A binder for the bacterial enzyme streptothricin hydrolase faced a problem of mixed chemistry. The site interspersed acidic and nonpolar side chains across loops, strands and helices, and any polar group stripped of water there would need a new partner.

Target sequence: MKKALLIIDVQNDYFNNGAYPLSNANMAAKNIQGVLGKFRAEGDLVIFIKHINMKESAAFFKPETAGSEIYKAIEPIEGETVIIKHTPNSFRDTELHQFLRLQEIEELVTVGMMTQHCVDTTVRAAYDLGYSNILLYDCCATKDLVFSGETIAASIVQSTFMAALSRGFSDVMSSTEYLRKIK

Starting minibinder, 63 residues: EIYIYLLRDRSGRLYLEIIIRRGGREFSMYVRLRDDPDDAEDIFYRFHRHFRHHRFKFYYRRR

Here is the predicted structure of the unmutated complex.
Amino acid sequence: MKKALLIIDVQNDYFNNGAYPLSNANMAAKNIQGVLGKFRAEGDLVIFIKHINMKESAAFFKPETAGSEIYKAIEPIEGETVIIKHTPNSFRDTELHQFLRLQEIEELVTVGMMTQHCVDTTVRAAYDLGYSNILLYDCCATKDLVFSGETIAASIVQSTFMAALSRGFSDVMSSTEYLRKIK
Amino acid sequence: EIYIYLLRDRSGRLYLEIIIRRGGREFSMYVRLRDDPDDAEDIFYRFHRHFRHHRFKFYYRRR
């Protein structure tokens, strides 16, 4: 199966000194670096998704700010494509699907941020579009959520969404397991 | 309509900025380039071949 690595929203605002820091952003980025290096070494397609929030009230990922820039440790290299999105679903109102079809991609290996938001929505959309999905859980990050006055720990958010997505939408595994599997 | 710009960022890195306007909507893509004239030309021709029914405009733009 022809595959692409899809790197969702790994941008400075999610890291230390950003406007919206996540619990495991640094560890996720480190694990992404390993997978990214493998895709580059094999000449496999890598696609970066960059979120830009166009609302004037935006708290993060604002246009033309350092916070919206892709995190330096995983920045694109020559020949790699960046697709801009303005909604959580990476396919909605973007050229992602058309680009993947032109490249004859059948399998998406998905990493990025946030687990319960852009990652979740994109993986479900990819499933609906007919892609085979692999989601690398240790390459994703999120934060504590609050609902009805109760805090839901980032680790619980992570585990819950990975469990849900593994039920018919995606294969879910660690980056280490994935790298062993592709030999 | 497809617009292709040659874009250099603040660090001096080159990109092709590809803007696709269709049905009143706009889609943006970037392709990272080497600092190599042949690379930019080769990428331009690949996009021209894939989108041959669209008008192409090539601009230099600094960010």

All structures and binding effects described here were computed, and would need confirming by experiment. Each round edited the best design so far, called the parent sequence. Residues belong to the binder unless assigned to the target.

## Round 1: positions 13 and 33

Bearing phenylalanine in place of Arg13 (second strand) and asparagine in place of Leu33 (a loop), the binder was predicted to bind less strongly. Neither it nor the starting design could be placed reliably on the target, so contacts offered no explanation. Both edits were dropped.

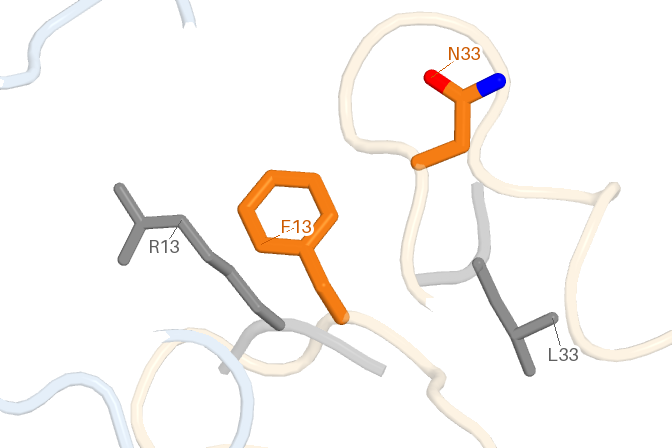
Phenylalanine in place of Arg13 and asparagine in place of Leu33, with the old binder overlaid on the new pose; old side chains are gray, new ones orange, and target residues, when close enough to draw, blue. The close-ups each come from a single predicted structure, whose polar contacts are dashed; the text follows the consensus of the predictions, so the two can differ.

## Round 2: positions 22 and 27

The variant with aspartate in place of Arg22 (second strand) and isoleucine in place of Phe27 (third strand) probably bound worse, by the model's estimate. Its placement was again uncertain, and the parent sequence stood.

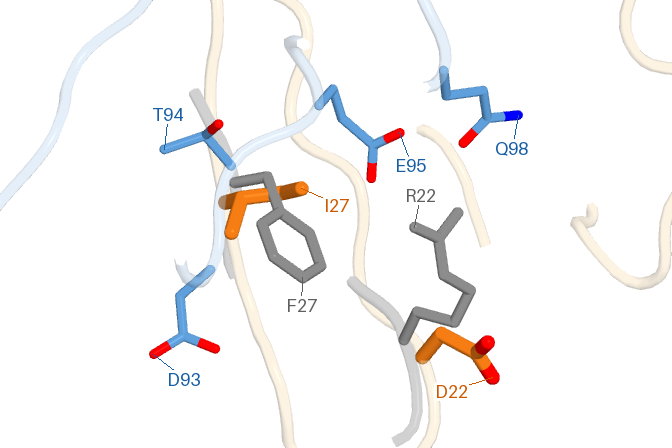
Aspartate in place of Arg22 and isoleucine in place of Phe27, near target Asp93, Thr94, Glu95 and Gln98.

## Round 3: positions 30 and 31

The model suggested that leucine in place of Tyr30 and methionine in place of Val31, both in the third strand, left affinity higher than before. A credible complex now emerged. Leu30 formed a backbone hydrogen bond with target Val82 and lay against that residue and target Ile84, while Met31 rested on target Gly79. Flexible aliphatic side chains plausibly helped the two strands pair, though the edits' contributions could not be separated. Both were kept.

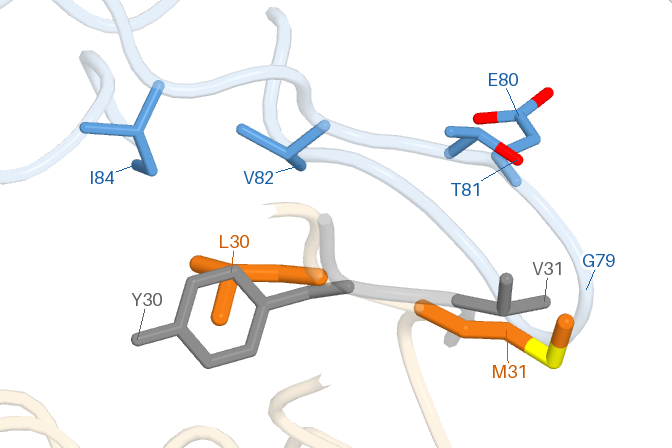
Leucine in place of Tyr30 and methionine in place of Val31, beside target Gly79 to Val82 and Ile84.

## Round 4: positions 27 and 34

Following introduction of tyrosine in place of Phe27 and asparagine in place of loop residue Arg34, the binder was expected to bind about as strongly as before. Either ring covered target Asp93, Thr94 and Glu95. Asn34 replaced a salt bridge to target Glu78 with a hydrogen bond, and Arg22 lost its hydrogen bond to target Gln98. The similar contacts may explain the tie, and the parent sequence was retained.

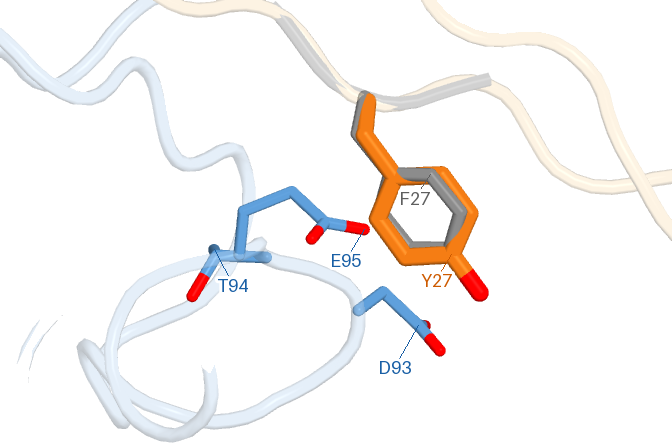
Tyrosine in place of Phe27, against target Asp93, Thr94 and Glu95.

## Round 5: position 51

With tyrosine in place of Phe51, in the second helix, predicted binding strength was essentially unchanged. Neither ring touched the target consistently, so the added hydroxyl apparently had little to affect. Phenylalanine stayed.

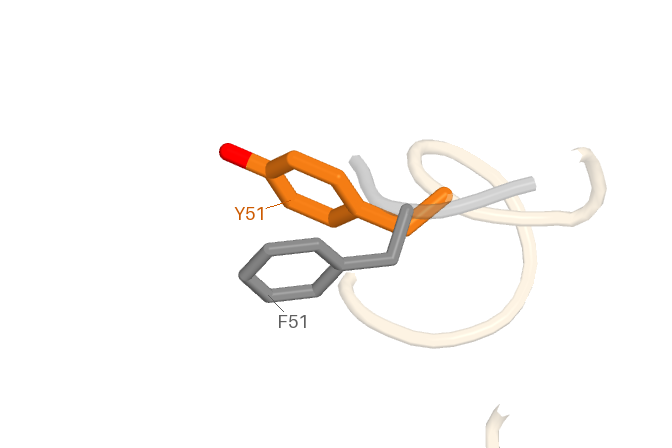
Tyrosine in place of Phe51, with the old binder overlaid on the new pose.

## Round 6: positions 28 and 32

The variant carrying threonine in place of Ser28 and alanine in place of Arg32, both in the third strand, was computed to bind better. Thr28 preserved the backbone bond and packing with target Ile84. Ala32 gave up arginine's hydrogen bond to the backbone of target Pro76 and its contact with target Glu78, but still touched target Pro76 and Ile77 and paired with the backbone of target Gly79 and Glu80. Elsewhere, His50 reached target Leu102. Threonine's preference for strands, or alanine's compactness, may have helped the pairing. Both edits were carried forward.

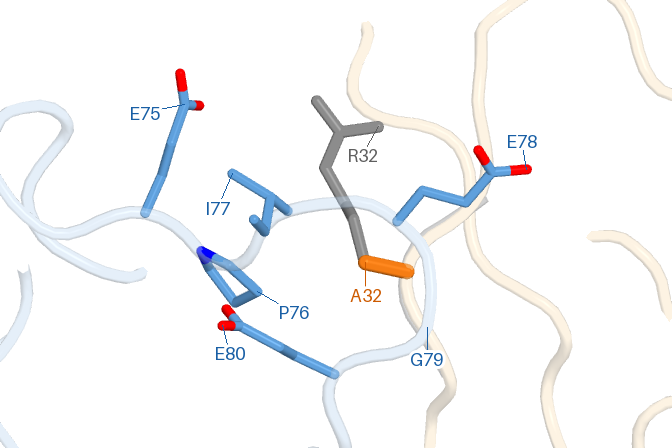
Alanine in place of Arg32, beside target Glu75 to Glu80.

## Round 7: positions 10 and 54

Modelling indicated that two loop edits, valine in place of Arg10 and tyrosine in place of His54, raised affinity. Val10 lost a hydrogen bond to the backbone of target Glu64 but kept the contact with target Thr65 and the backbone bond to target Glu69. Where histidine had made no lasting contact, Tyr54 hydrogen-bonded to target Glu95 and leaned on target Leu102, which His50 released. Phe51 met target Phe99, and the Arg34 backbone bonded to target Glu78. Better coverage of the target's nonpolar helix face was a plausible cause, and the pair entered the parent sequence.

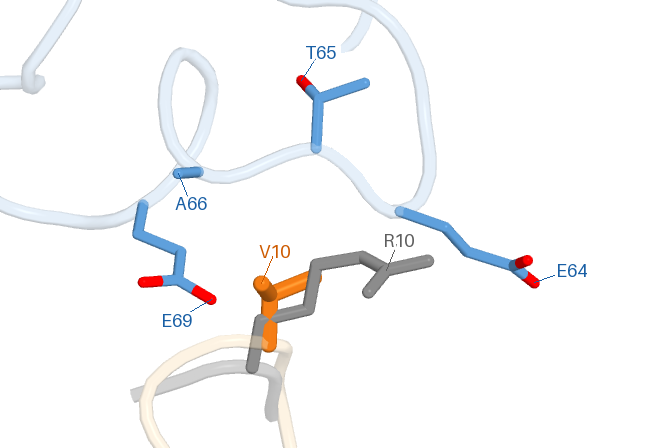
Valine in place of Arg10, near target Glu64, Thr65, Ala66 and Glu69.

## Round 8: positions 9 and 46

After the introduction of asparagine in place of Asp9 (first strand) and isoleucine in place of Arg46 (first helix), modelled binding was weaker. Asn9 turned a like-charge encounter with target Glu69 into a hydrogen bond, but Val10 and Ser11 lost their bonds to that glutamate. Ile46 also forfeited a salt bridge to target Glu78. These losses may have outweighed the relief of repulsion, and neither edit was kept.

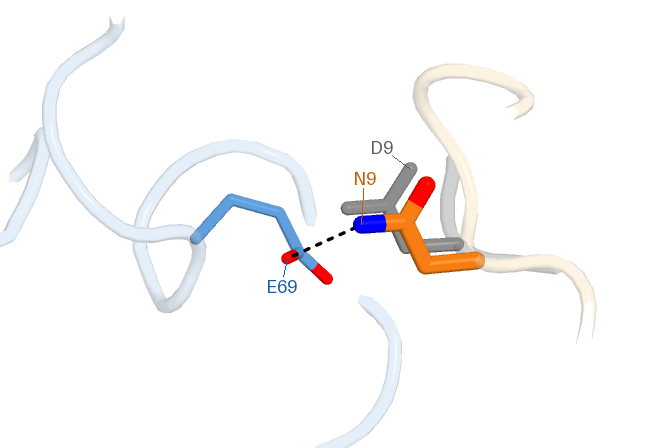
Asparagine in place of Asp9, beside target Glu69.

## Round 9: position 13

Bearing lysine in place of Arg13, the binder was predicted to bind more strongly. Arginine had formed a salt bridge with target Glu75; lysine instead lay against target Pro76 and hydrogen-bonded to its backbone. Phe47 gained contact with target Glu78 and Gly79, and His48 bonded to target Thr81, although the hydrogen bonds from Tyr54 and the Arg34 backbone disappeared. The slimmer cation seemingly let the binder settle differently, and it was adopted.

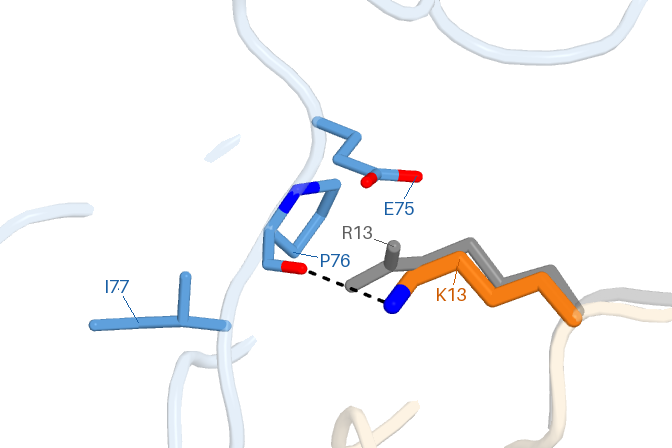
Lysine in place of Arg13, near target Glu75, Pro76 and Ile77.

## Round 10: position 50

The variant with leucine in place of His50, in the second helix, was expected to bind far worse. Histidine had by now settled against target Leu102 and Gln103, whereas leucine only grazed these and target Phe99. The contacts recently gained by Phe47 and His48 vanished. A flat, polar ring may have suited this partly polar border better, and histidine remained.

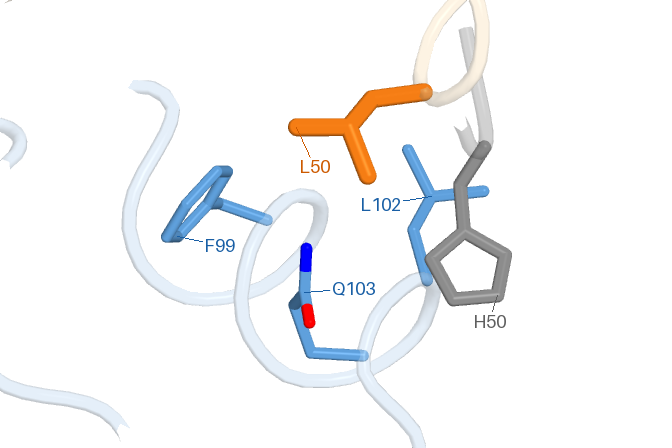
Leucine in place of His50, near target Phe99, Leu102 and Gln103.

## Round 11: positions 42 and 50

The model suggested that arginine in place of Asp42 (first helix), together with leucine in place of His50, left affinity far lower. Unlike aspartate, Arg42 reached the target, forming a salt bridge with its Glu78. Leu50 touched target Phe99 and Leu102, but the Phe47 and His48 contacts were lost again. The new ion pair evidently did not compensate, and the variant was discarded.

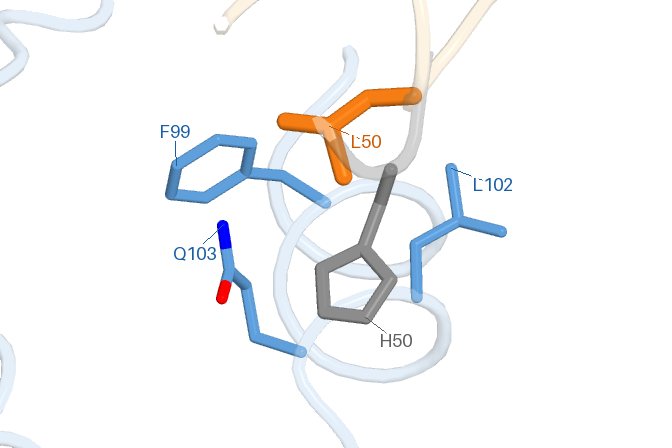
Leucine in place of His50 in the Arg42 variant, with target Phe99, Leu102 and Gln103.

## Round 12: positions 20 and 50

Following a change to valine in place of Ile20 (second strand) and leucine in place of His50, the binder was computed to bind more weakly. Val20 still touched target Glu95, and Leu50 matched histidine's contacts, but Phe47 left target Glu78. That loss recurred in every Leu50 variant, suggesting that position 50 influenced how its neighbours sat. The parent sequence was unchanged.

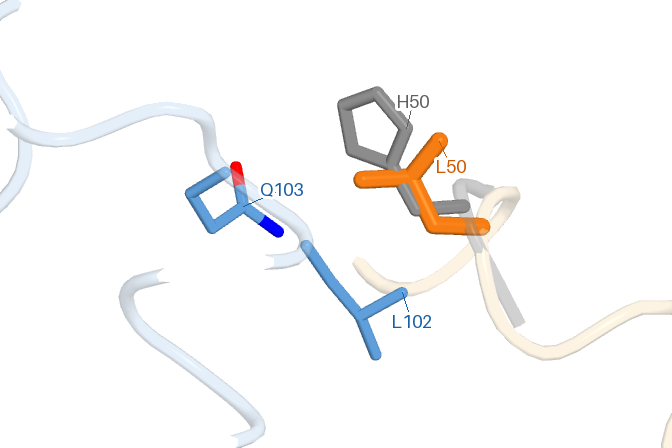
Leucine in place of His50 in the Val20 variant, against target Leu102 and Gln103.

## Round 13: positions 15 and 42

With tryptophan in place of Tyr15 (second strand) and arginine in place of Asp42, predicted binding was much weaker. Tryptophan pressed on target Pro76 and Val82, which tyrosine had merely brushed, and Arg42 again paired with target Glu78. However, Val10 left target Thr65, Lys13 lost its packing on target Pro76, and Phe47 left target Glu78. Either newcomer may have displaced established contacts, and both were rejected.

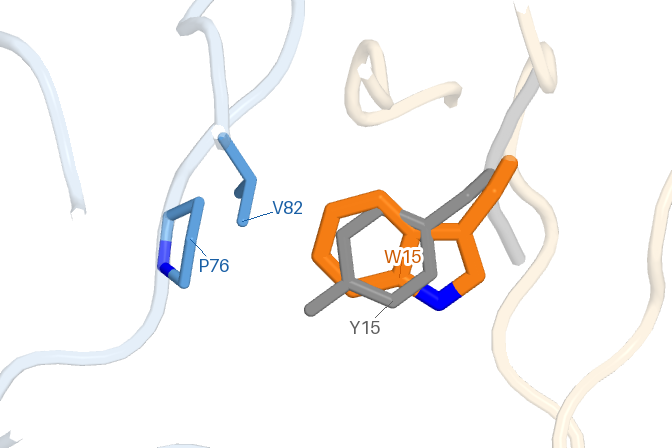
Tryptophan in place of Tyr15, against target Pro76 and Val82.

## Round 14: positions 34 and 42

The variant with lysine in place of Arg34 and arginine in place of Asp42 probably bound worse, according to the calculation. Lys34 touched target Glu78 without arginine's salt bridge, Arg42 found no stable partner, and His48 lost its bond to target Thr81. The extra positive charge apparently bought nothing, and the edits were dropped.

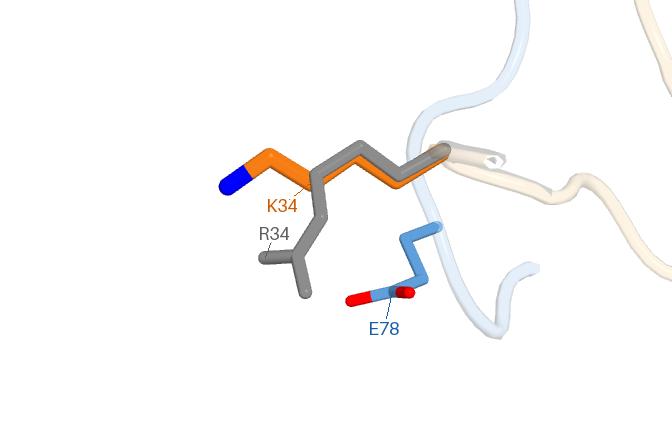
Lysine in place of Arg34, beside target Glu78.

## Round 15: positions 31 and 51

Modelling indicated that valine in place of Met31 and tyrosine in place of Phe51 lowered affinity sharply. Val31 still touched target Gly79. Tyr51 hydrogen-bonded to target Glu95 but abandoned phenylalanine's packing on target Phe99 and Leu102, and Met29 also left target Phe99. The hydroxyl, tolerated in round 5 when the ring was out of contact, may now have disrupted a nonpolar cluster, although reverting position 31 could also have contributed. Neither edit was kept.

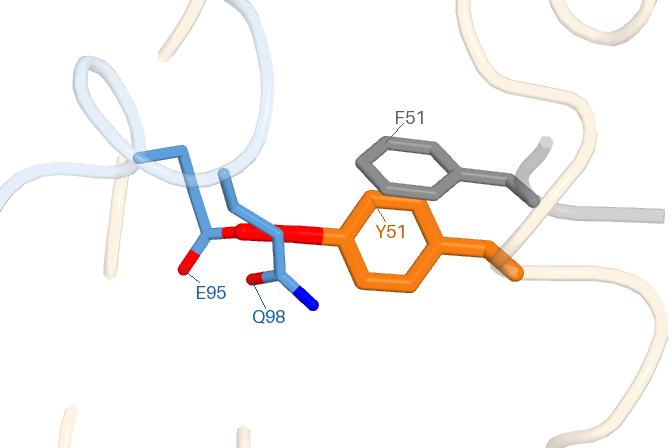
Tyrosine in place of Phe51, with the old binder overlaid on the new pose, near target Glu95 and Gln98.

## Round 16: positions 9 and 34

Given tyrosine in place of Asp9 and asparagine in place of Arg34, the binder was expected to bind far more weakly. Tyr9 withdrew from target Glu69, while Asn34 exchanged the salt bridge with target Glu78 for hydrogen bonds involving the backbone. Val10, Lys13 and Phe47 lost the same packing as in round 13, despite new contacts from Tyr15, Met29 and His50. Asn34 had been tolerated in round 4, which cast some suspicion on Tyr9, though the parent sequence had since changed. Both edits were discarded.

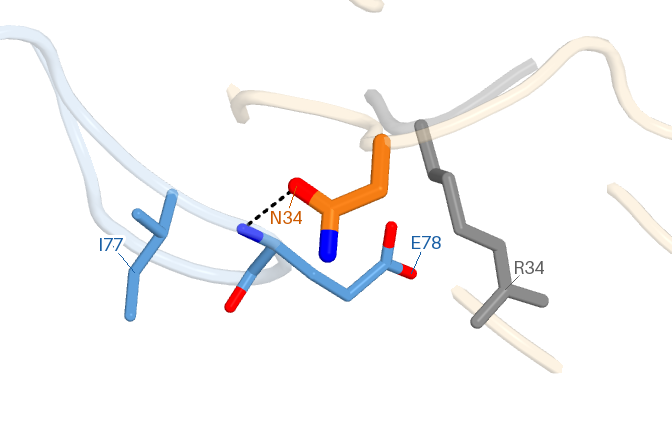
Asparagine in place of Arg34, near target Ile77 and Glu78.

## The resulting design

The best design came from round 9 and combined the edits of rounds 3, 6, 7 and 9. It had a confidently modelled interface and was predicted to bind far better than the starting design.

Final sequence: EIYIYLLRDVSGKLYLEIIIRRGGREFTMLMALRDDPDDAEDIFYRFHRHFRHYRFKFYYRRR

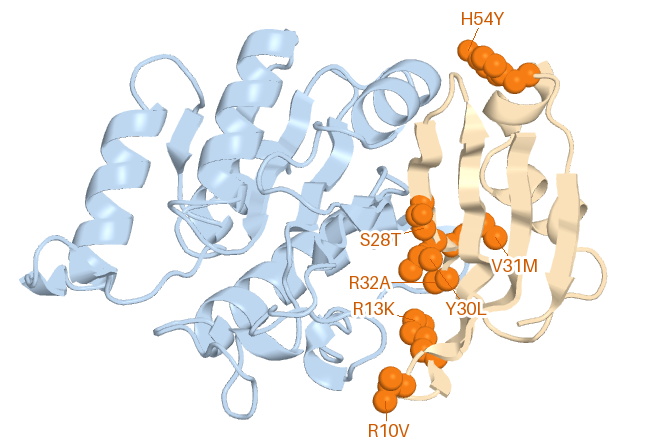
The final complex, with the target pale blue, the binder pale orange, and side chains that differ from the start as orange spheres.

The predictions favored a binder strand paired with the target backbone from Gly79 to Ile84, carrying threonine at 28, aliphatic leucine and methionine at 30 and 31, and a small alanine at 32. Target Phe99, Leu102 and Gln103 were best covered by Met29 and the rings of His50, Phe51 and Tyr54. Lysine was preferred to arginine at 13, beside target Pro76, while Val10 and Ser11 held target Glu69 through their backbones. Arg22, Arg25 and Arg34 supplied countercharges for target Glu95, Asp93 and Glu78, respectively.

The predictions disfavored leucine at 50 and, less conclusively because other edits accompanied them, arginine at 42, tryptophan at 15, tyrosine at an engaged position 51, and replacement of Asp9. A new salt bridge or hydrogen bond tended not to pay when the surrounding packing was lost.